Interviewer: What is the starting design, and how does it sit? We have a nanobody against a PRD domain-containing protein from Pasteurellaceae.

Target: MQRFEILYQAKMIDKPVLHLISQLRQQLLQSGIDCKMSQVEMLLTHLAMALMRIRQNNIETVGLDAQSMQEIQSSEVYPQLLAYHHNMLALIQAEFPDLVIPESENSYLIANWYSLSLIRADCFKPIVLS

Starting nanobody: DVQLQESGGGLVQAGGSLRLSCAASGSLLAMDNVGWWRQAPGKEREFVARIEKGGNTALADSVKGRFTISIDSAENTLALQMNRLKPEDTAVYYCFAFKGEFYWGQGTQVTVSS

Predicted structure:
């Protein structure tokens, strides 16, 4: 049984979140990121659970510490990582037009992209059309 | 990493009650969700009940009003109180915990005779 179907059947996520996760998984596959990787599954899981918390007004009030954010922002992969993050935010906006992502939650979502980049740096470089 | 062990299964007549217990090697209260699934012969696993961090519960429609889920924080055990049991409740019952990852027990058999 697929992880996100288990979360849905256990009433831990709802259908709009399941739909958004499916869309993001498809986009990551099209970008060459293998969604069977444990780090990709964890990124998607953290997103799904964060969206449920935010929509239930049960947010993390303390974000990532400043030194960790500085490390991420100064990395060579940050521009590409941010492009993936912004595309994810666009999918969130499309599914939940009135949802505001608190900066504390946003910082952890960015950190999840960074953790993935440490494993798949090849996916965080410009794609050259040839 | 959390190790889970179910107990309390057995044979009971329809209309009877049974209390399942799940012991954990790590703090159940630190998990985002803990709960129970079941699998009847020839069927897919089905959700039974869960408690989320903070205490809110969810139950499958088929067991609402009959089953109650609770945590004993002092004993670090998860319990499922099953009342007014029916033959269709016959299944292997699995304890689960979730924090980014799923952790499953080995299961305990519940058999409800008519």
């Amino acid at each position: 049984m697929q992880r996100f179907e288990i979360l849905y059947q256990a009433k831990m996520i709802d259908k709009p979140v399941l739909h958004l996760i499916s869309q993001l998984r498809q986009q990551l596959l099209q970008s060459g990121i293998d969604c069977k990787m444990s780090q990709v599954e964890m990124l998607l899981t953290h997103l799904a659970m964060a969206l449920m918390r935010i929509r239930q007004n049960n947010i993390e009030t303390v974000g990532l510490d400043a030194q960790s954010m500085q490390e991420i922002q100064s990395s060579e992969v940050y521009p590409q990582l941010l492009a993936y993050h912004h595309n994810m935010l666009a999918l969130i906006q499309a599914e939940f037009p009135d949802l505001v992502i608190p900066e504390s939650e946003n910082s952890y979502l960015i950190a999840n992209w960074y953790s993935l980049s440490l494993i798949r740096a090849d996916c965080f470089k410009p794609i050259v059309l040839s | 990493d959390v190790q889970l062990q179910e107990s309390g299964g057995g044979l009971v007549q329809a209309g009877g009650s049974l209390r399942l217990s799940c012991a954990a090697s790590g703090s159940l209260l630190a998990m985002d969700n803990v709960g129970w699934w079941r699998q009847a012969p020839g069927k897919e696993r089905e959700f039974v009940a869960r408690i989320e961090k903070g205490g809110n519960t969810a139950l499958a429609d088929s067991v609402k009003g009959r089953f109650t889920i609770s945590i004993d924080s002092a004993e670090n055990t998860l319990a499922l109180q099953m009342n007014r049991l029916k033959p269709e409740d016959t299944a292997v019952y699995y304890c689960f915990a979730f924090k980014g990852e799923f952790y499953w027990g080995q299961g305990t058999q519940v058999t409800v005779s008519s």

Designer: Numbering each chain sequentially, the binder's CDR3 lies against the target's helices: F98 on L7, T45 and M49, F102 on I6 and L7, and E101 on M42. Binder N33, R50 and F98 meet the target's loop residue M12, while framework W37 and F47 cover I6, Q9, A10 and K11. All structures and binding changes here are predictions rather than measurements.

Interviewer: What does N33Y/G100D do?

Designer: It is predicted to bind better and becomes the reference. In CDR1, tyrosine keeps the asparagine's contact with target M12. In CDR3, aspartate retains glycine's backbone hydrogen bond to target R3, and adds packing on M42 and a hydrogen bond to H46. Either mutation could be responsible.

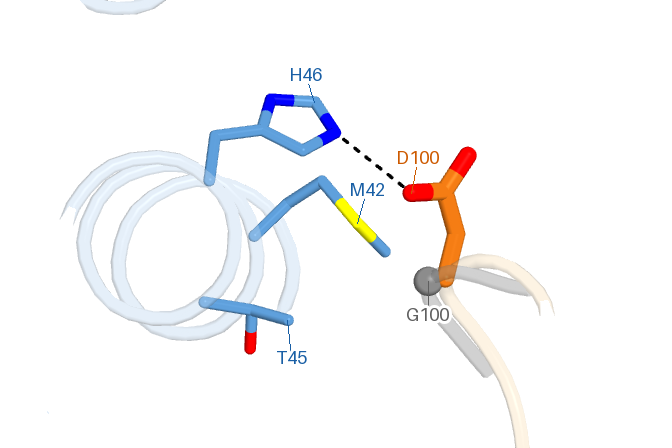
G100D beside target M42, T45 and H46, with the old residue gray, the new orange and the target's blue. Here and below, any dashes link polar atoms that lie close in one sampled model; the text follows the consensus of the predictions, so the two can differ.

Interviewer: And Y33M/A58P?

Designer: Predicted affinity decreases sharply, and no reliable pose emerges. In the reference, Y33 touches target M12 and CDR2's A58 touches target K11. Losing the ring or constraining the backbone with proline might explain it.

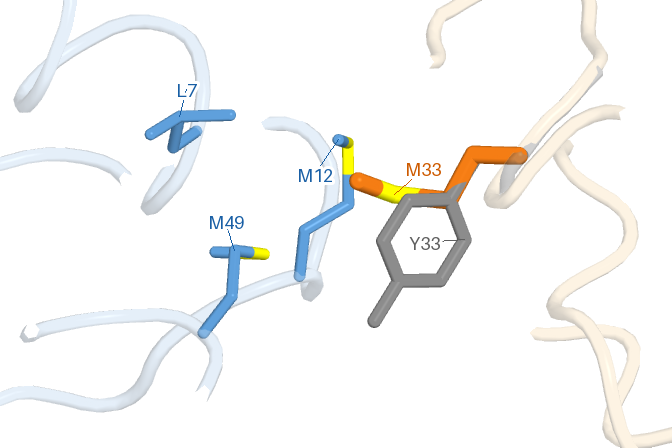
Y33M laid onto the earlier pose, near target L7, M12 and M49.

Interviewer: What about L59W?

Designer: Predicted binding is essentially unchanged, so leucine stays. This CDR2 position loses its backbone hydrogen bond to target K11, while binder K64 no longer sits near that like charge. The effects may cancel.

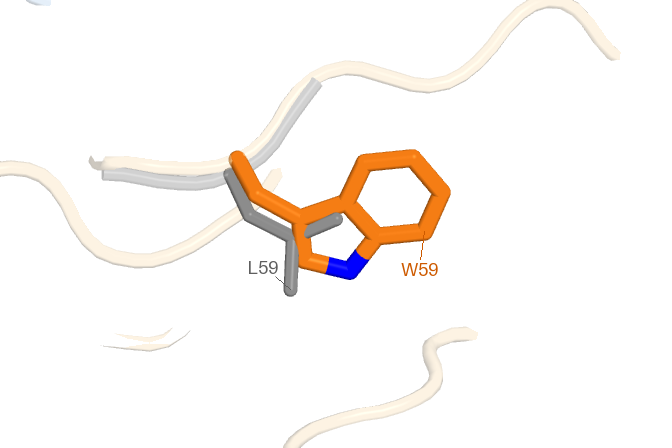
L59W, with no target residue close enough to draw.

Interviewer: How does Y33N/F96H/F98I fare?

Designer: It is predicted to bind far worse, with no dependable placement. Y33 and F98 lie against target M12 in the reference, F98 also meets L7, and CDR3's F96 grazes M12. Replacing all three rings probably dismantles a hydrophobic cover.

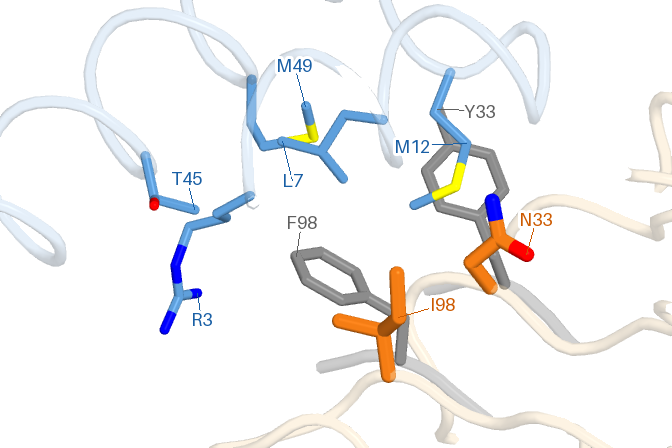
F98I and Y33N on the earlier pose, with target R3, L7, M12, T45 and M49.

Interviewer: And Y33K alone?

Designer: Predicted affinity drops steeply, and the pose is uncertain. A charged lysine is presumably a poor substitute for an aromatic ring beside the target's nonpolar M12.

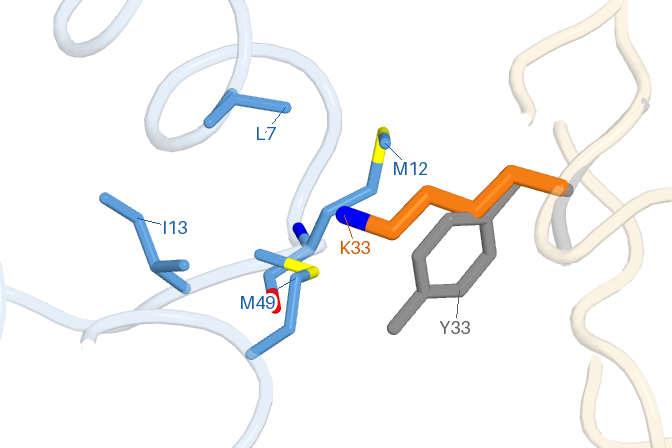
Y33K on the earlier pose, near target L7, M12, I13 and M49.

Interviewer: What happens with F102W?

Designer: The variant is predicted to bind much worse. Tryptophan keeps phenylalanine's contacts with target I6 and L7 and even reaches M12, so the contacts don't explain the loss. The larger ring may fit awkwardly.

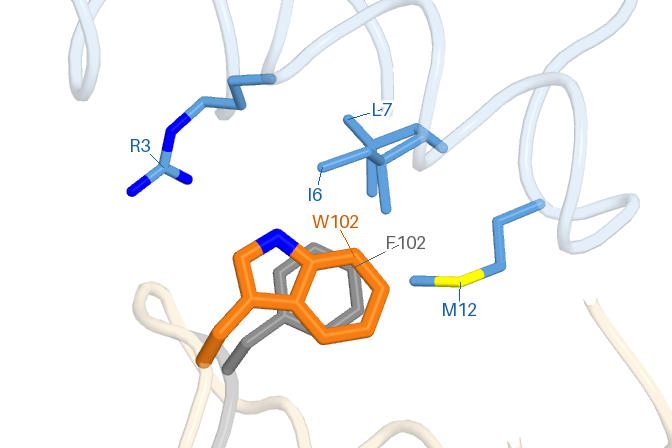
F102W beside target R3, I6, L7 and M12.

Interviewer: What about R50N/F98Y/D100N?

Designer: There is a large decrease in predicted affinity, without a trustworthy pose. Several anchors change together: CDR2's R50, which hydrogen-bonds to the target backbone at A10 and K11; F98, which gains a hydroxyl near nonpolar target residues; and D100, the partner of target H46. Their effects can't be separated.

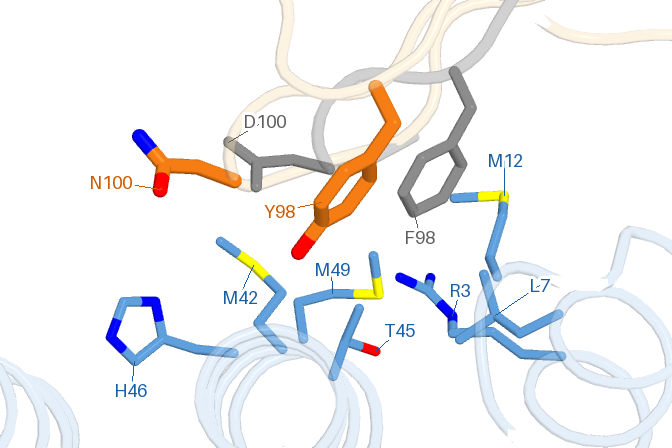
F98Y and D100N with target R3, L7, M12, M42, T45, H46 and M49.

Interviewer: And L59V?

Designer: Predicted affinity holds level, and the reference stands. Valine keeps the bond to target K11, as a backbone interaction allows. Binder K64 again leaves K11's vicinity, with no evident benefit.

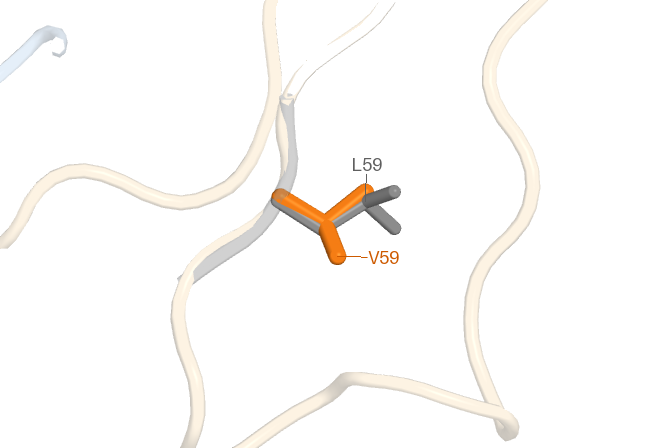
L59V, with no target residue within drawing range.

Interviewer: How about Y33M/F102I?

Designer: It is predicted to bind about as well, and isn't kept. M33 touches target A10 as well as M12, while I102 keeps I6 but loses L7. Target M12 gains binder R50 and E52 as neighbours and loses F98. Methionine is tolerated here, which casts suspicion on A58P in the earlier pair.

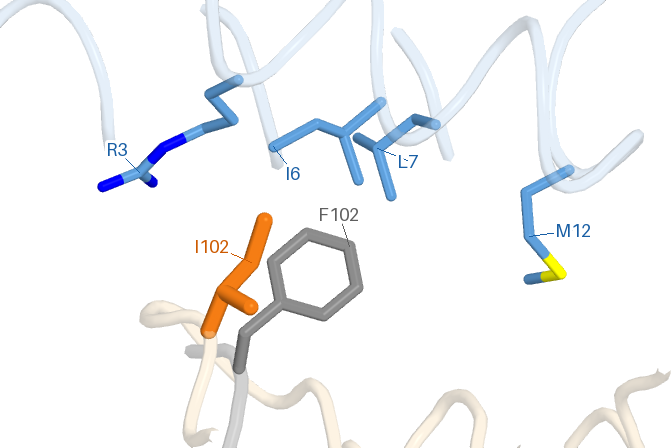
F102I near target R3, I6, L7 and M12.

Interviewer: What does Y33R/L59D give?

Designer: Much worse predicted binding, and no settled pose. Like lysine, arginine would put charge beside target M12. Aspartate replaces the leucine whose backbone bonds to target K11, and may contribute too.

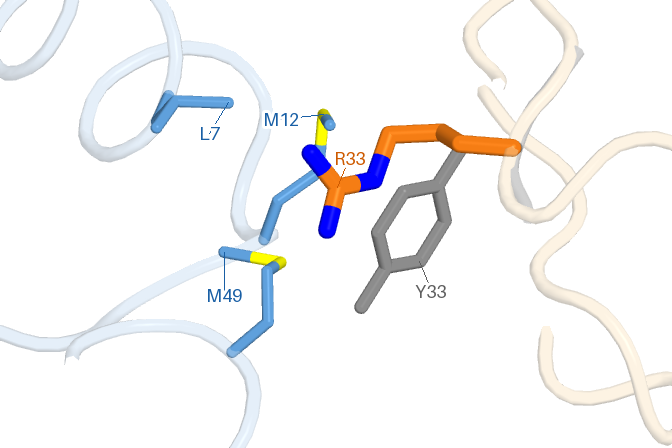
Y33R on the earlier pose, beside target L7, M12 and M49.

Interviewer: And Y33W/L59I/D100E?

Designer: Predicted affinity decreases greatly. W33 spreads across target L7, A10 and M12, while binder F98 loses L7 and M12, suggesting that the rings compete for space. The longer E100 loses the hydrogen bond to target H46, and I59 only brushes K11. New contacts from binder R50 to M12 and F102 to R3 apparently don't compensate.

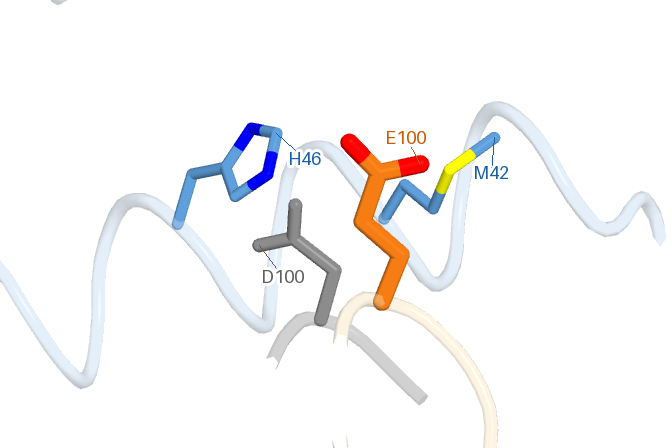
D100E with target M42 and H46.

Interviewer: What about F98P/D100E?

Designer: This variant is predicted to bind far worse and can't be placed reliably. Proline removes the ring covering target L7 and M12 and may distort CDR3, while glutamate may again miss target H46.

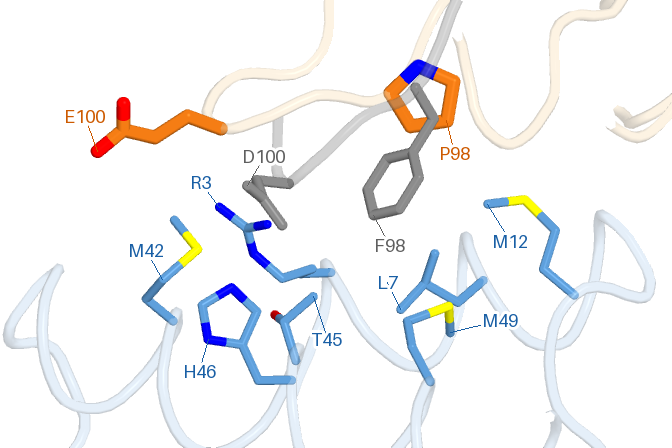
D100E and F98P on the earlier pose, with target R3, L7, M12, M42, T45, H46 and M49.

Interviewer: How does F96Y do?

Designer: Predicted affinity falls a long way, leaving the pose unresolved. F96 only skims target M12, so its contacts offer little explanation. The added hydroxyl might lack room or a polar partner.

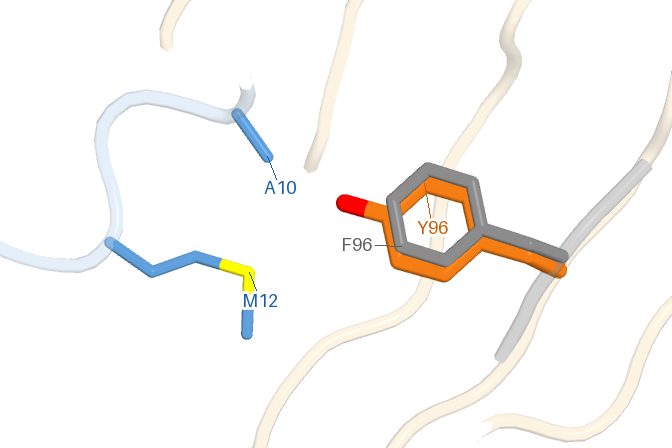
F96Y near target A10 and M12.

Interviewer: And F102I by itself?

Designer: Predicted affinity increases, making this the reference. Isoleucine keeps target I6 and gives up L7, while binder F96 now packs against M12 and framework W104 against I6. A smaller side chain seems to let its neighbours settle closer, consistent with the tryptophan result. This also suggests that Y33M offset the gain earlier.

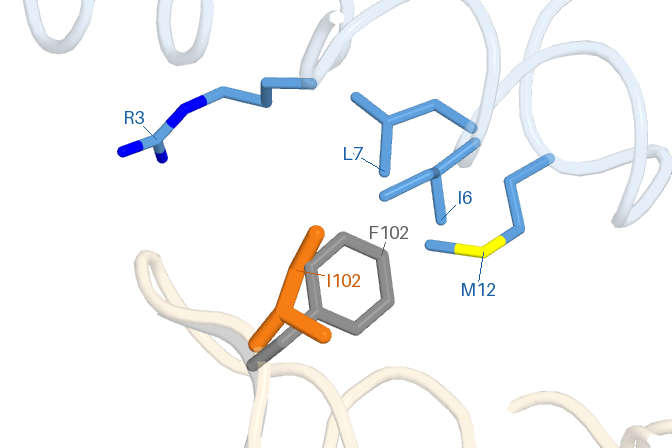
F102I alongside target R3, I6, L7 and M12.

Interviewer: What happens with Y33T/R50K/A58F?

Designer: It is predicted to bind much worse, with no convincing pose. Threonine removes a ring now touching target M12 and M49, lysine may not reproduce arginine's bonds to the target backbone, and phenylalanine may crowd target K11. Any of these could matter.

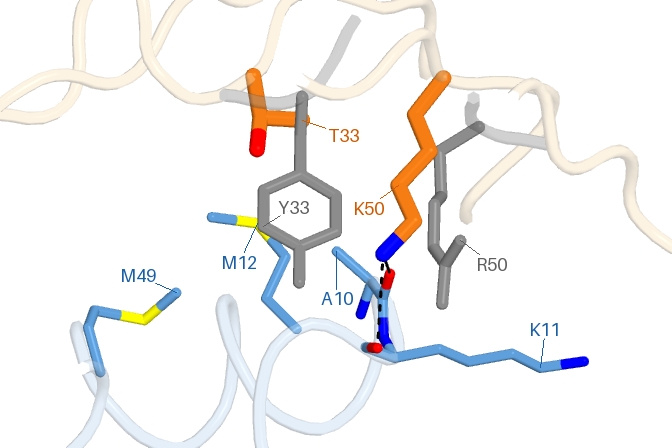
R50K and Y33T with target A10, K11, M12 and M49.

Interviewer: And L29F?

Designer: Predicted binding stays about the same, so it isn't carried forward. Neither side chain at this CDR1 position makes lasting contact with the target.

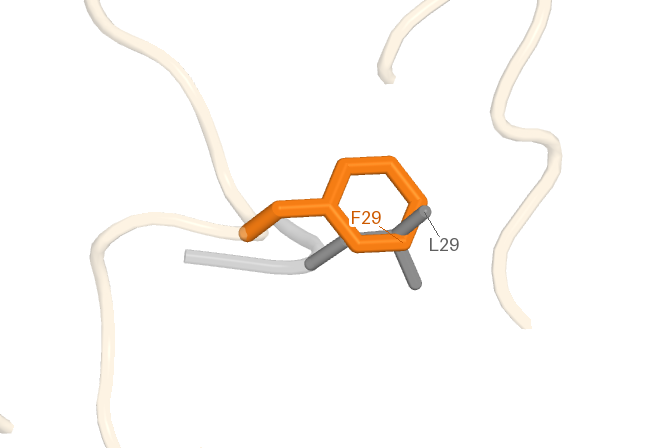
L29F, with no target residue near enough to show.

Interviewer: How about R50N/L59Q?

Designer: Predicted affinity decreases. The shorter N50 bonds to the target backbone at A10 but no longer at K11. Q59 keeps its own backbone bond to K11, while binder A58 and K64 lose touch with that residue. Losing arginine's reach is a plausible cause, though it isn't isolated.

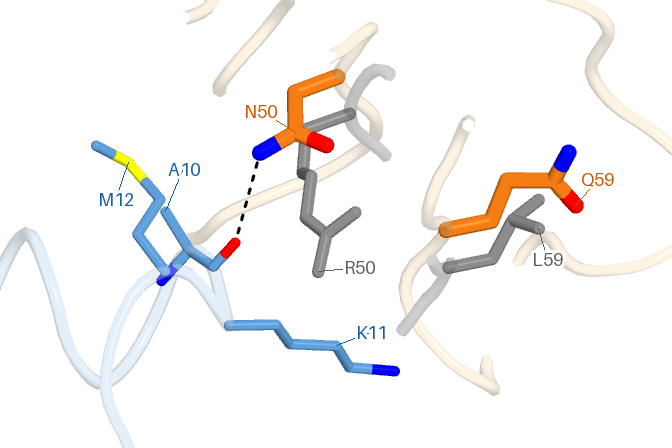
R50N and L59Q beside target A10, K11 and M12.

Interviewer: What does M31L/E52D/L59W do?

Designer: It is predicted to bind better and becomes the reference. Positions 31 in CDR1 and 52 in CDR2 have no consistent target contact before or after. W59 keeps the backbone bond to target K11, and binder K64 is no longer near that like charge. Yet L59W alone was neutral earlier, so the contacts leave this gain unexplained.

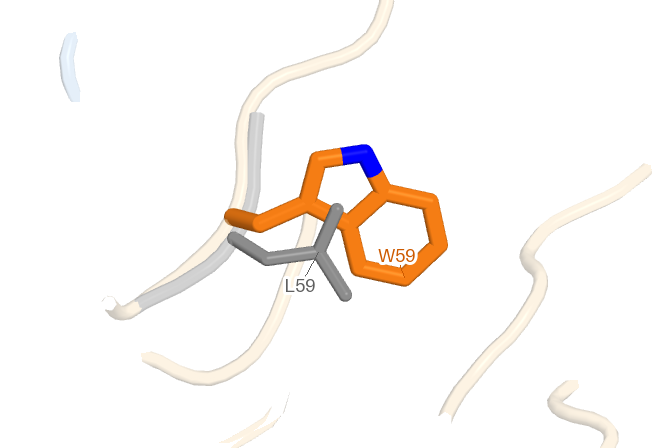
L59W, with no target residue close enough to appear.

Interviewer: Which design is best overall?

Designer: That one, carrying M31L/N33Y/E52D/L59W/G100D/F102I. It is predicted to bind far better than the start, with a confidently modelled interface.

Final nanobody: DVQLQESGGGLVQAGGSLRLSCAASGSLLALDYVGWWRQAPGKEREFVARIDKGGNTAWADSVKGRFTISIDSAENTLALQMNRLKPEDTAVYYCFAFKDEIYWGQGTQVTVSS

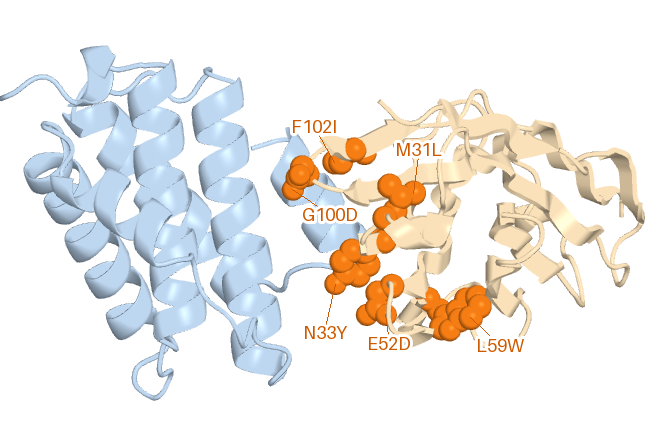
The final complex, with the target pale blue, the binder pale orange and the mutated side chains as orange spheres.

Interviewer: So what does this target want from a binder?

Designer: The predictions favor an aromatic cover over target L7, M12 and M49, supplied by binder Y33, F96 and F98. At target I6 they favor a compact hydrophobic residue, I102, supported by W37 and W104, with F47 over Q9, A10 and K11. The polar anchors appear to need particular lengths: arginine at binder 50 for the target's A10 and K11 backbone, and aspartate at 100 for H46. Binder E101 also forms a salt bridge with target R3 in the final model. Position 59 bonds through its backbone and accepts several hydrophobic side chains.

They disfavor positive charge at binder 33, tyrosine at 96 and tryptophan at 102. Less certainly, because the mutations came in combination, they argue against replacing R50, A58, F98 or D100. Bigger rings can touch more of this target and still lower predicted affinity.